User: The target is bacterial phosphopantetheine adenylyltransferase: MTSVIYPGTFDPITNGHLDIIERSAVIFPRVLVAVANSPSKKPLFSLEERVELVRQSVVHLSNVEVFGFSDLLANVIKQHNISAIIRGVRTTTDFEYELQLAALNRLLTKGVDSLFFPPAEKWAFVSSTIVREIYLHGGDVAELVPVPVFNALKAR
The starting nanobody is: EVQLLESGGGEVQPGGSLRLSCAASGFTYPPPAMSWYRQAPGKQREWVSTINLGGVTLYAESVKGRFTISRDNAKNTLYLQMSSLRAEDTAVYYCATYTPNPRSPFSDDKSYWGQGTLVTVKP

The two are predicted to dock like this:
């Protein structure tokens, strides 16, 4: 069974992330969404909150599993016998950074490659950073995030 | 070094127009998204508009129909065409960009901010 992993901080999960998860779930029999500890001193949501928001956002997908991790991604990949890493690439000019990361991950996992998904055009600008910046400066992000995320932002 | 330099601010009559520019330098490639924010005296900074590389735009409700965001990807320059200006549009306008953060492989973009350009709408 081919299992792929989609790692990220997801603070919060966006419609751009959800698009990639849904497209991966059509192609692969098992998709693991791995929520990383944030390097930020001030995440918008805690790790536990981020995991729960991702789970709620993907309830319609039967072949998607969600968990949090704080270990090195390479160790998580070995533990779960992962075949490939899923990454989103918004522009060809971002790709230089993603190629460097893919090479590092291949070395650390002894051969696990990265697969890149270009975003659907309507989500090409959406990232958690942009969502947080718009939200924190009074903007409406309802169309940028899954409903569970929007409800969580309203309740804050 | 990444730098964002806003220009085009000034004094204008109500109903008037201004065009703001933001020159982005120090990027290897055009940023995936660029935004305008503004801060009126004594108020919190607020989001105005965002545009991506493909020209998809979002606007705050308060500026829809009056402001048009655009970008020139070859010049790495962001624009805000403001029309039908009102007194409440008086603010310092800031340019922001978002790029992948190479130090945080699972993290989101890193944000960069300019120093701002003042727009004053006076009767």
């Amino acid at each position: 069974m081919t299992s792929v992993i989609y790692p990220g901080t997801f603070d919060p999960i966006t419609n751009g992330h959800l698009d990639i998860i849904e497209r991966s779930a059509v192609i692969f029999p098992r998709v693991l969404v791995a929520v990383a500890n944030s390097p930020s001193k001030k995440p918008l949501f805690s790790l536990e909150e981020r995991v729960e928001l991702v789970r709620q956002s993907v309830v319609h997908l039967s072949n998607v599993e969600v968990f949090g991790f704080s270990d090195l991604l390479a160790n998580v990949i070995k533990q779960h016998n992962i075949s490939a890493i899923i990454r989103g690439v918004r522009t060809t000019t971002d790709f230089e950074y993603e190629l460097q990361l893919a090479a590092l991950n291949r070395l650390l996992t002894k051969g696990v490659d990265s697969l890149f998904f270009p975003p659907a055009e309507k989500w090409a600008f959406v990232s958690s950073t942009i969502v947080r910046e718009i939200y924190l400066h009074g903007g409406d992000v309802a169309e940028l995030v899954p409903v569970p995320v929007f409800n969580a932002l309203k309740a804050r | 070094e990444v730098q964002l330099l806003e220009s085009g601010g000034g004094e204008v009559q109500p109903g008037g127009s201004l065009r703001l520019s933001c020159a982005a330098s120090g990027f290897t490639y055009p940023p995936p998204a660029m935004s305008w924010y503004r801060q009126a005296p004594g108020k919190q900074r607020e989001w105005v508009s965002t545009i991506n590389l493909g020209g998809v735009t979002l606007y705050a409700e308060s500026v829809k129909g009056r402001f048009t965001i655009s970008r020139d990807n070859a010049k790495n320059t962001l624009y805000l065409q403001m029309s039908s200006l009102r007194a409440e549009d008086t603010a310092v306008y800031y340019c922001a960009t978002y790029t992948p953060n190479p130090r945080s492989p699972f993290s989101d973009d890193k944000s960069y901010w300019g120093q701002g350009t003042l727009v004053t709408v006076k009767p």
How does it sit?

Expert: All structures and outcomes here are computed, and none is confirmed by experiment. Numbering is sequential along each chain. In CDR3, F106 lies against target P7, G8 and A36, while D108 and D109 form salt bridges with target R132 and R90. CDR1 meets target T91 and T93, CDR2 covers target F125, and the framework surrounds target H137.

User: Replacing the binder's P with D at position 32 would impair recognition. True?

Expert: Not true; predicted recognition improves. Proline rests on target T91, whereas aspartate forms a salt bridge with R90, hydrogen-bonds to T92 and touches F125. These polar bonds probably explain the gain. The replacement carries forward.

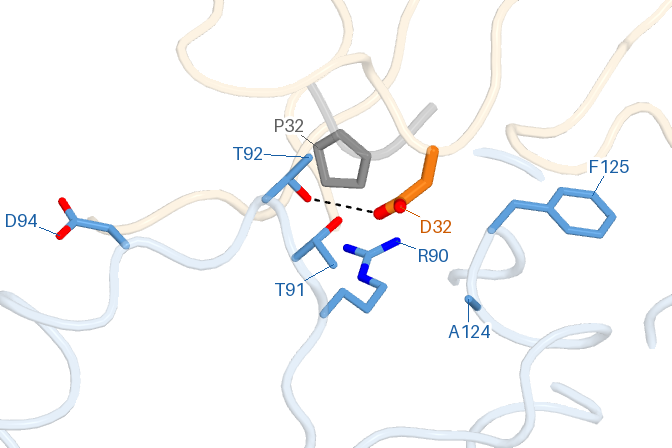
P to D at position 32, old side chain gray and new orange, with target R90, T92 and F125 in blue. Throughout, dashed lines are the polar contacts of just the one model drawn; the discussion ignores those that don't recur across predictions.

User: Gain, loss or no change from P to V at position 100, F to R at 106 and D to R at 109?

Expert: A large predicted loss, with no reliable placement. Binder P100 and D109 normally meet target R90, and F106 occupies a largely nonpolar patch. Arginine could be repelled at 109 and ill suited at 106, but the effects cannot be separated.

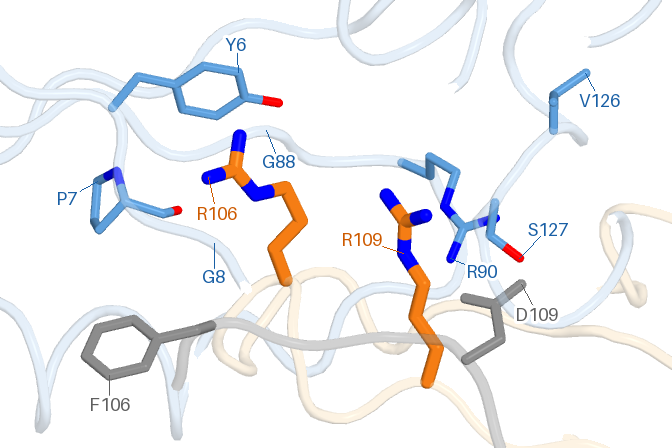
Arginines at 106 and 109, overlaid on the earlier pose near target P7, G8 and R90.

User: Is Y to N at position 29, with D to Y at 32 and S to V at 111, a gain or a loss?

Expert: Seemingly a gain in predicted binding. Y29 only grazes the target, while N29 hydrogen-bonds to its T93. Y32 trades the salt bridge for hydrogen bonds to target R90 and S127, and reaches I130. Position 111 stays peripheral. No single replacement can take the credit, and all three carry forward.

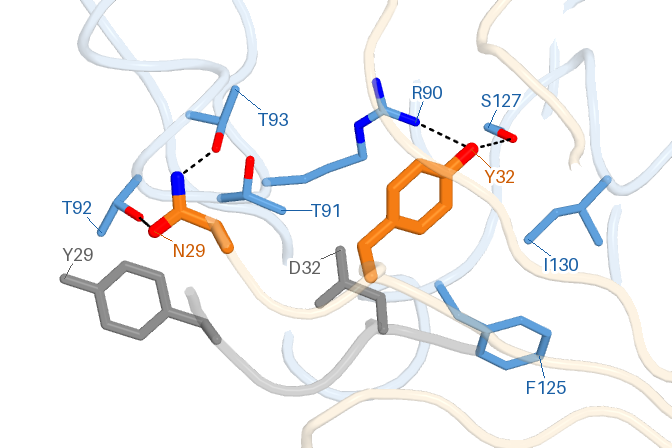
D to Y at position 32 and Y to N at 29, near target R90, T93 and S127.

User: How would Y to D at position 32 and N to S at 52 change the interaction?

Expert: They are predicted to strengthen it. D32 gives up target S127 and I130 but recovers the R90 salt bridge and T92 hydrogen bond. S52 touches target F125, as asparagine does. Either replacement may be responsible, and this mutant becomes the best design so far.

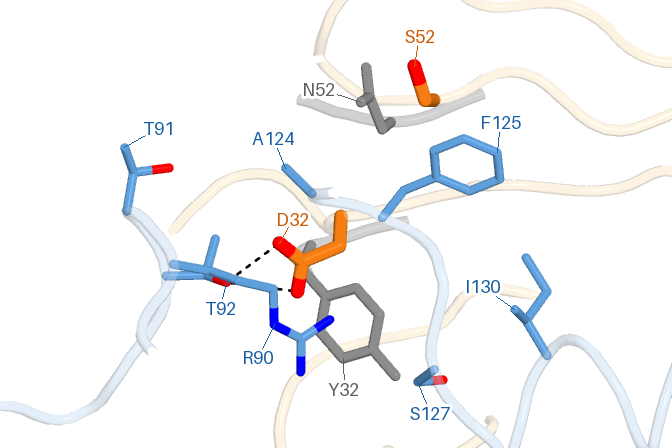
Y to D at position 32 and N to S at 52, near target R90, T92 and F125.

User: D to E at position 108 would impair recognition. True?

Expert: Not true; predicted recognition stays about steady. The longer acid still bonds with target R132 and T129 and also reaches T9, suggesting that either length fits. D108 stays.

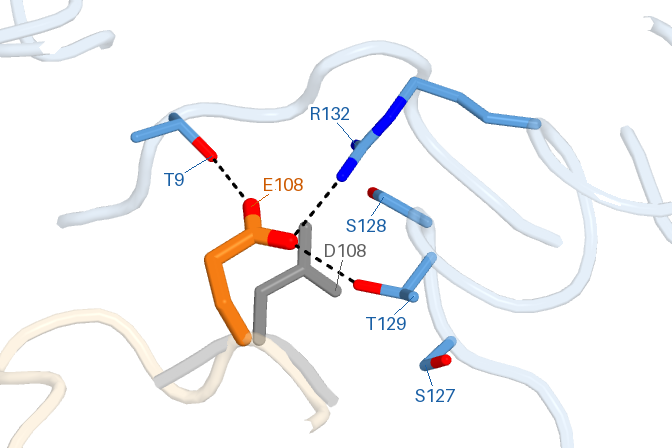
D to E at position 108, near target T9, T129 and R132.

User: Gain, loss or no change from P to Y at position 105?

Expert: Essentially no predicted change. The backbone still hydrogen-bonds to target R87, while tyrosine adds contact with target L73, L101 and N105. The extra contacts bring no evident benefit, so proline stays.

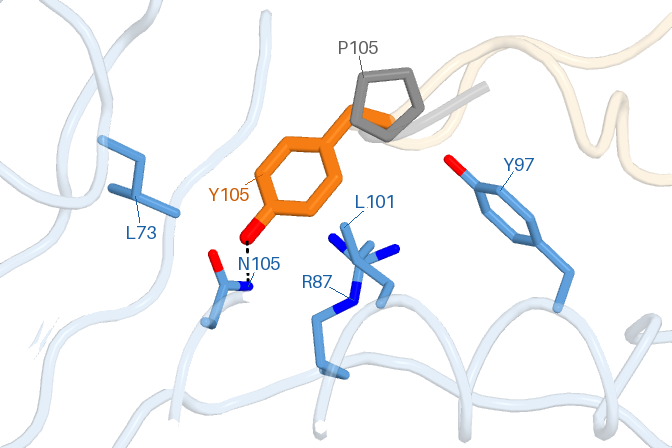
P to Y at position 105, near target R87, L101 and N105.

User: Is V to T at position 111 a gain or a loss, in your view?

Expert: Seemingly neither; the prediction is a wash. Valine only brushes target E133, whereas threonine hydrogen-bonds to it. Binder R45 meanwhile loses its hydrogen bond to target H137, possibly offsetting that. V111 remains.

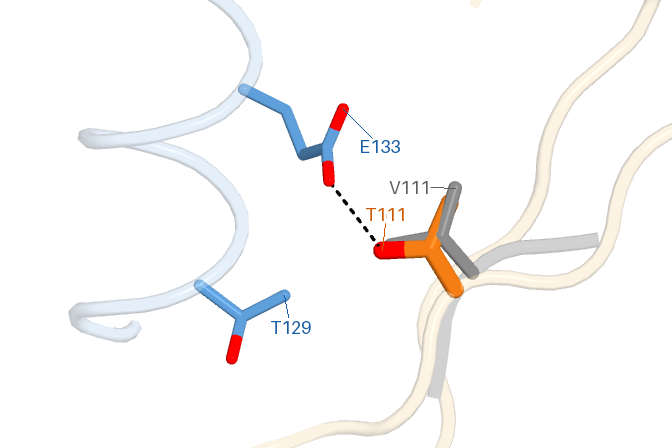
V to T at position 111, near target T129 and E133.

User: How would R to S at position 103 change the interaction?

Expert: It is not expected to change it much. Neither side chain makes lasting contact with the target, and R103 is kept.

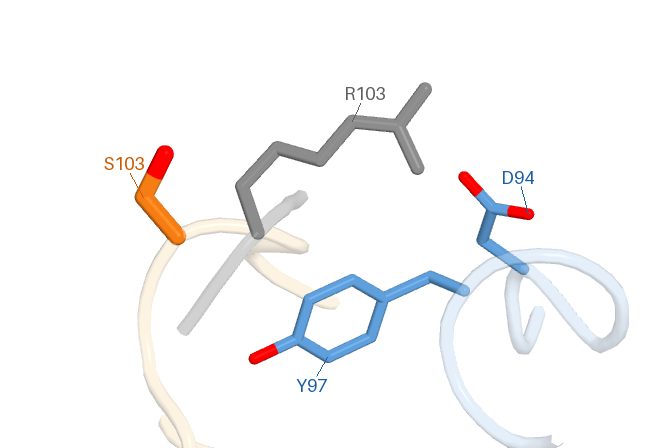
R to S at position 103, with target D94 and Y97.

User: S to K at position 107 would impair recognition. True?

Expert: Not true; modelled recognition holds roughly steady. Neither residue engages the target consistently. Binder D108 loses its salt bridge to target R132, hinting that this bridge is dispensable. S107 stays.

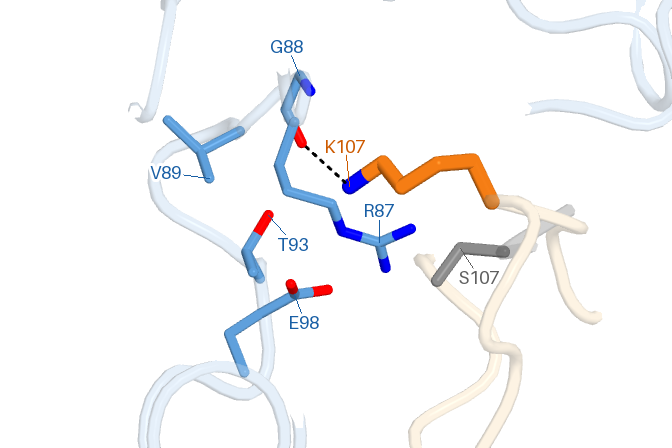
S to K at position 107, with target R87, G88 and E98.

User: Gain, loss or no change from P to N at position 30?

Expert: No appreciable predicted change. Both residues merely skim target T92, so little seems to depend on them. P30 remains.

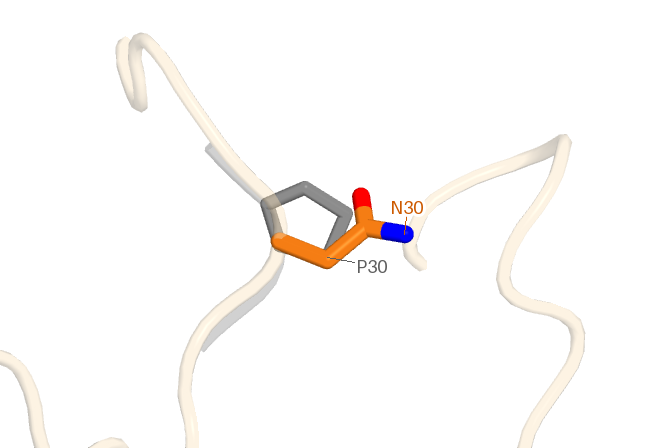
P to N at position 30, with no target residue close enough to draw.

User: Is D to E at position 32, with A to M at 33 and P to L at 105, a gain or a loss?

Expert: Seemingly a large loss in predicted binding. E32 hydrogen-bonds to target T91 but loses the bonds to R90 and T92. M33 keeps target F125 and adds I130, while L105 keeps the backbone bond to target R87 and adds L101. The longer acid or its bulkier neighbour may disturb the fit around R90, though neither is tested alone.

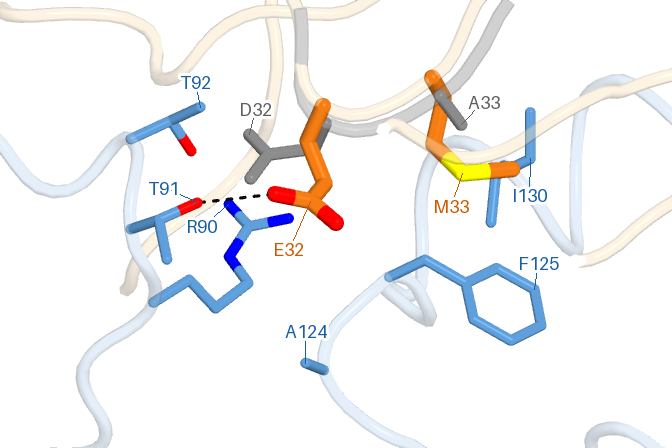
D to E at position 32 and A to M at 33, near target R90, T91 and F125.

User: How would L to N at position 58 and D to T at 108 change the interaction?

Expert: They are predicted to weaken it greatly, leaving its geometry uncertain. L58 normally covers target F125 and L144, and D108 bonds with target T129 and R132. Losing both a hydrophobic contact and an acid may be too much.

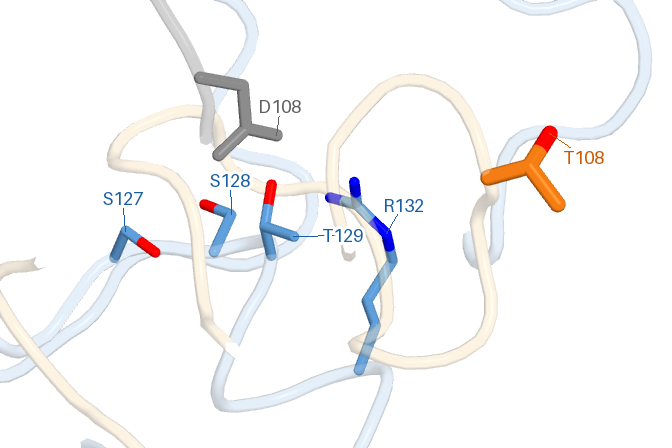
D to T at position 108, overlaid on the earlier pose near target T129 and R132.

User: N to Y at position 29, D to H at 32 and L to S at 58 would impair recognition. True?

Expert: True, predicted recognition is severely impaired. Y29 gains a hydrogen bond to target E96, but H32 offers target R90 a hydrogen bond in place of a salt bridge, and S58 no longer reaches target L144. The framework also loses some contact with target H137. These losses plausibly outweigh the additions.

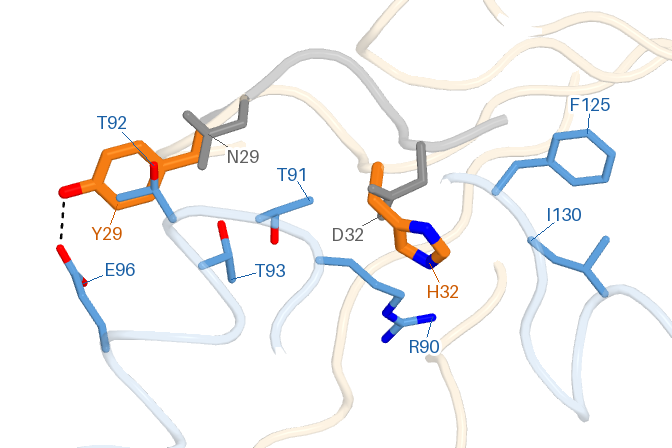
D to H at position 32 and N to Y at 29, near target R90, T93 and E96.

User: Gain, loss or no change from L to T at position 53, F to W at 106 and V to R at 111?

Expert: Little predicted change. T53 sheds only marginal contacts, W106 occupies much the same patch as phenylalanine while reaching target P39, and R111 forms a salt bridge with target E133. The larger ring seems tolerated, but none of these carries forward.

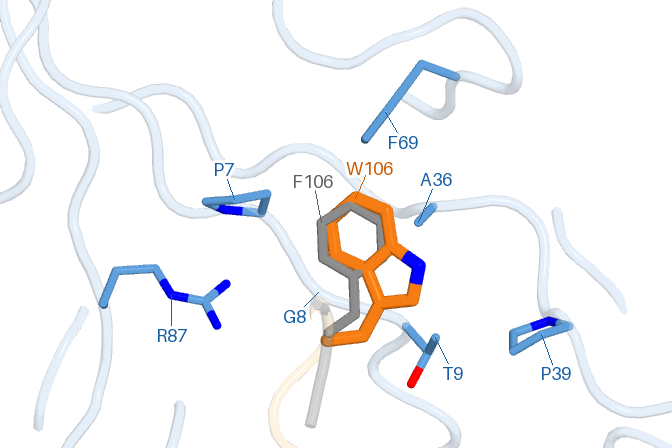
F to W at position 106, near target P7, A36, P39 and F69.

User: Is R to V at position 103, with S to F at 104 and F to T at 106, a gain or a loss?

Expert: Seemingly neither; predicted binding is similar. Position 103 stays out of contact. T106 gives up target P7, A36 and F69 but hydrogen-bonds to T9. F104, unlike serine, lies against target L73, L101 and N105, which may compensate. The best design so far stands.

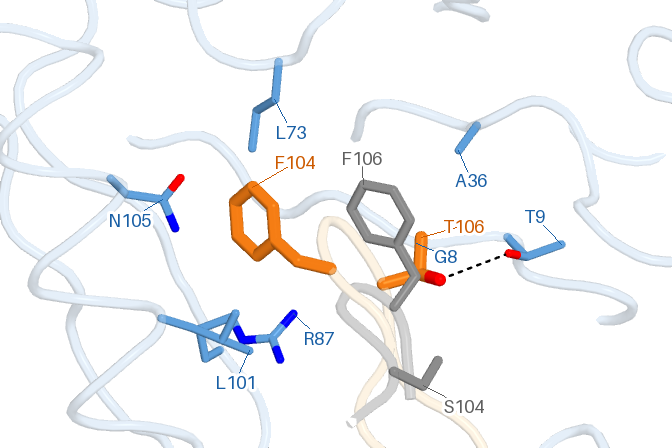
F to T at position 106 and S to F at 104, near target T9, L73 and L101.

User: How would Y to G at position 98, F to L at 106 and D to S at 108 change the interaction?

Expert: They are expected to weaken it sharply, and no dependable pose emerges. The mutant removes the ring against target I130 and E133, the ring against P7 and F69, and the acid facing R132. The damage may well be cumulative.

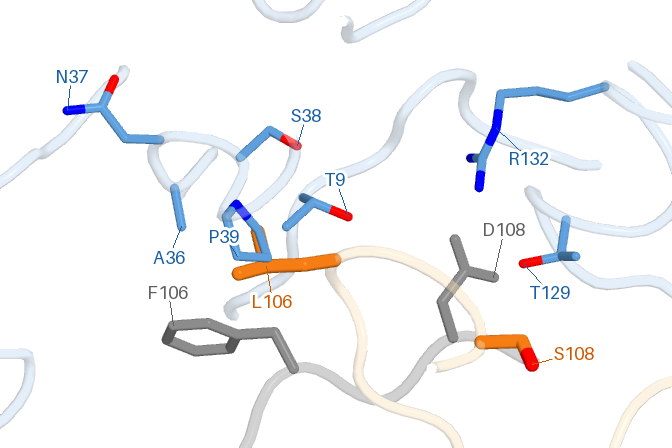
F to L at position 106 and D to S at 108, overlaid on the earlier pose near target A36 and R132.

User: Which design ranks best overall?

Expert: The fourth mutant, predicted to bind far better than the start. It carries Y to N at position 29, P to D at 32, N to S at 52 and S to V at 111.
Its sequence is: EVQLLESGGGEVQPGGSLRLSCAASGFTNPPDAMSWYRQAPGKQREWVSTISLGGVTLYAESVKGRFTISRDNAKNTLYLQMSSLRAEDTAVYYCATYTPNPRSPFSDDKVYWGQGTLVTVKP

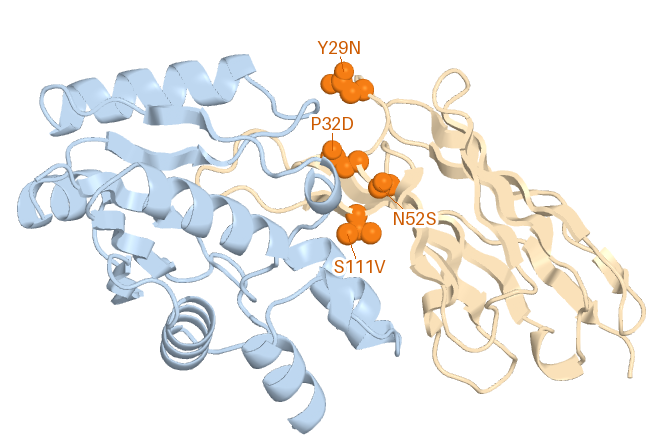
The final complex, target pale blue and binder pale orange, with side chains that differ from the start as orange spheres.

User: What does this target want from a binder?

Expert: The predictions favor aspartates at binder positions 32 and 109 around target R90, although tyrosine at 32 also appears in an improved mutant. Either acid serves at 108, beside target T129 and R132. They favor hydrophobic cover too: L58 on target F125 and L144, Y98 on target I130, and framework aromatics around target H137. Position 106 suits an aromatic ring, with threonine tolerated alongside F104.

Single replacements at 30, 103, 105, 107 and 111 offer little. The combinations to avoid put arginines at 106 and 109, lose the acid at 108 together with hydrophobic contacts, or give up D32 while enlarging residue 33 or making 58 polar.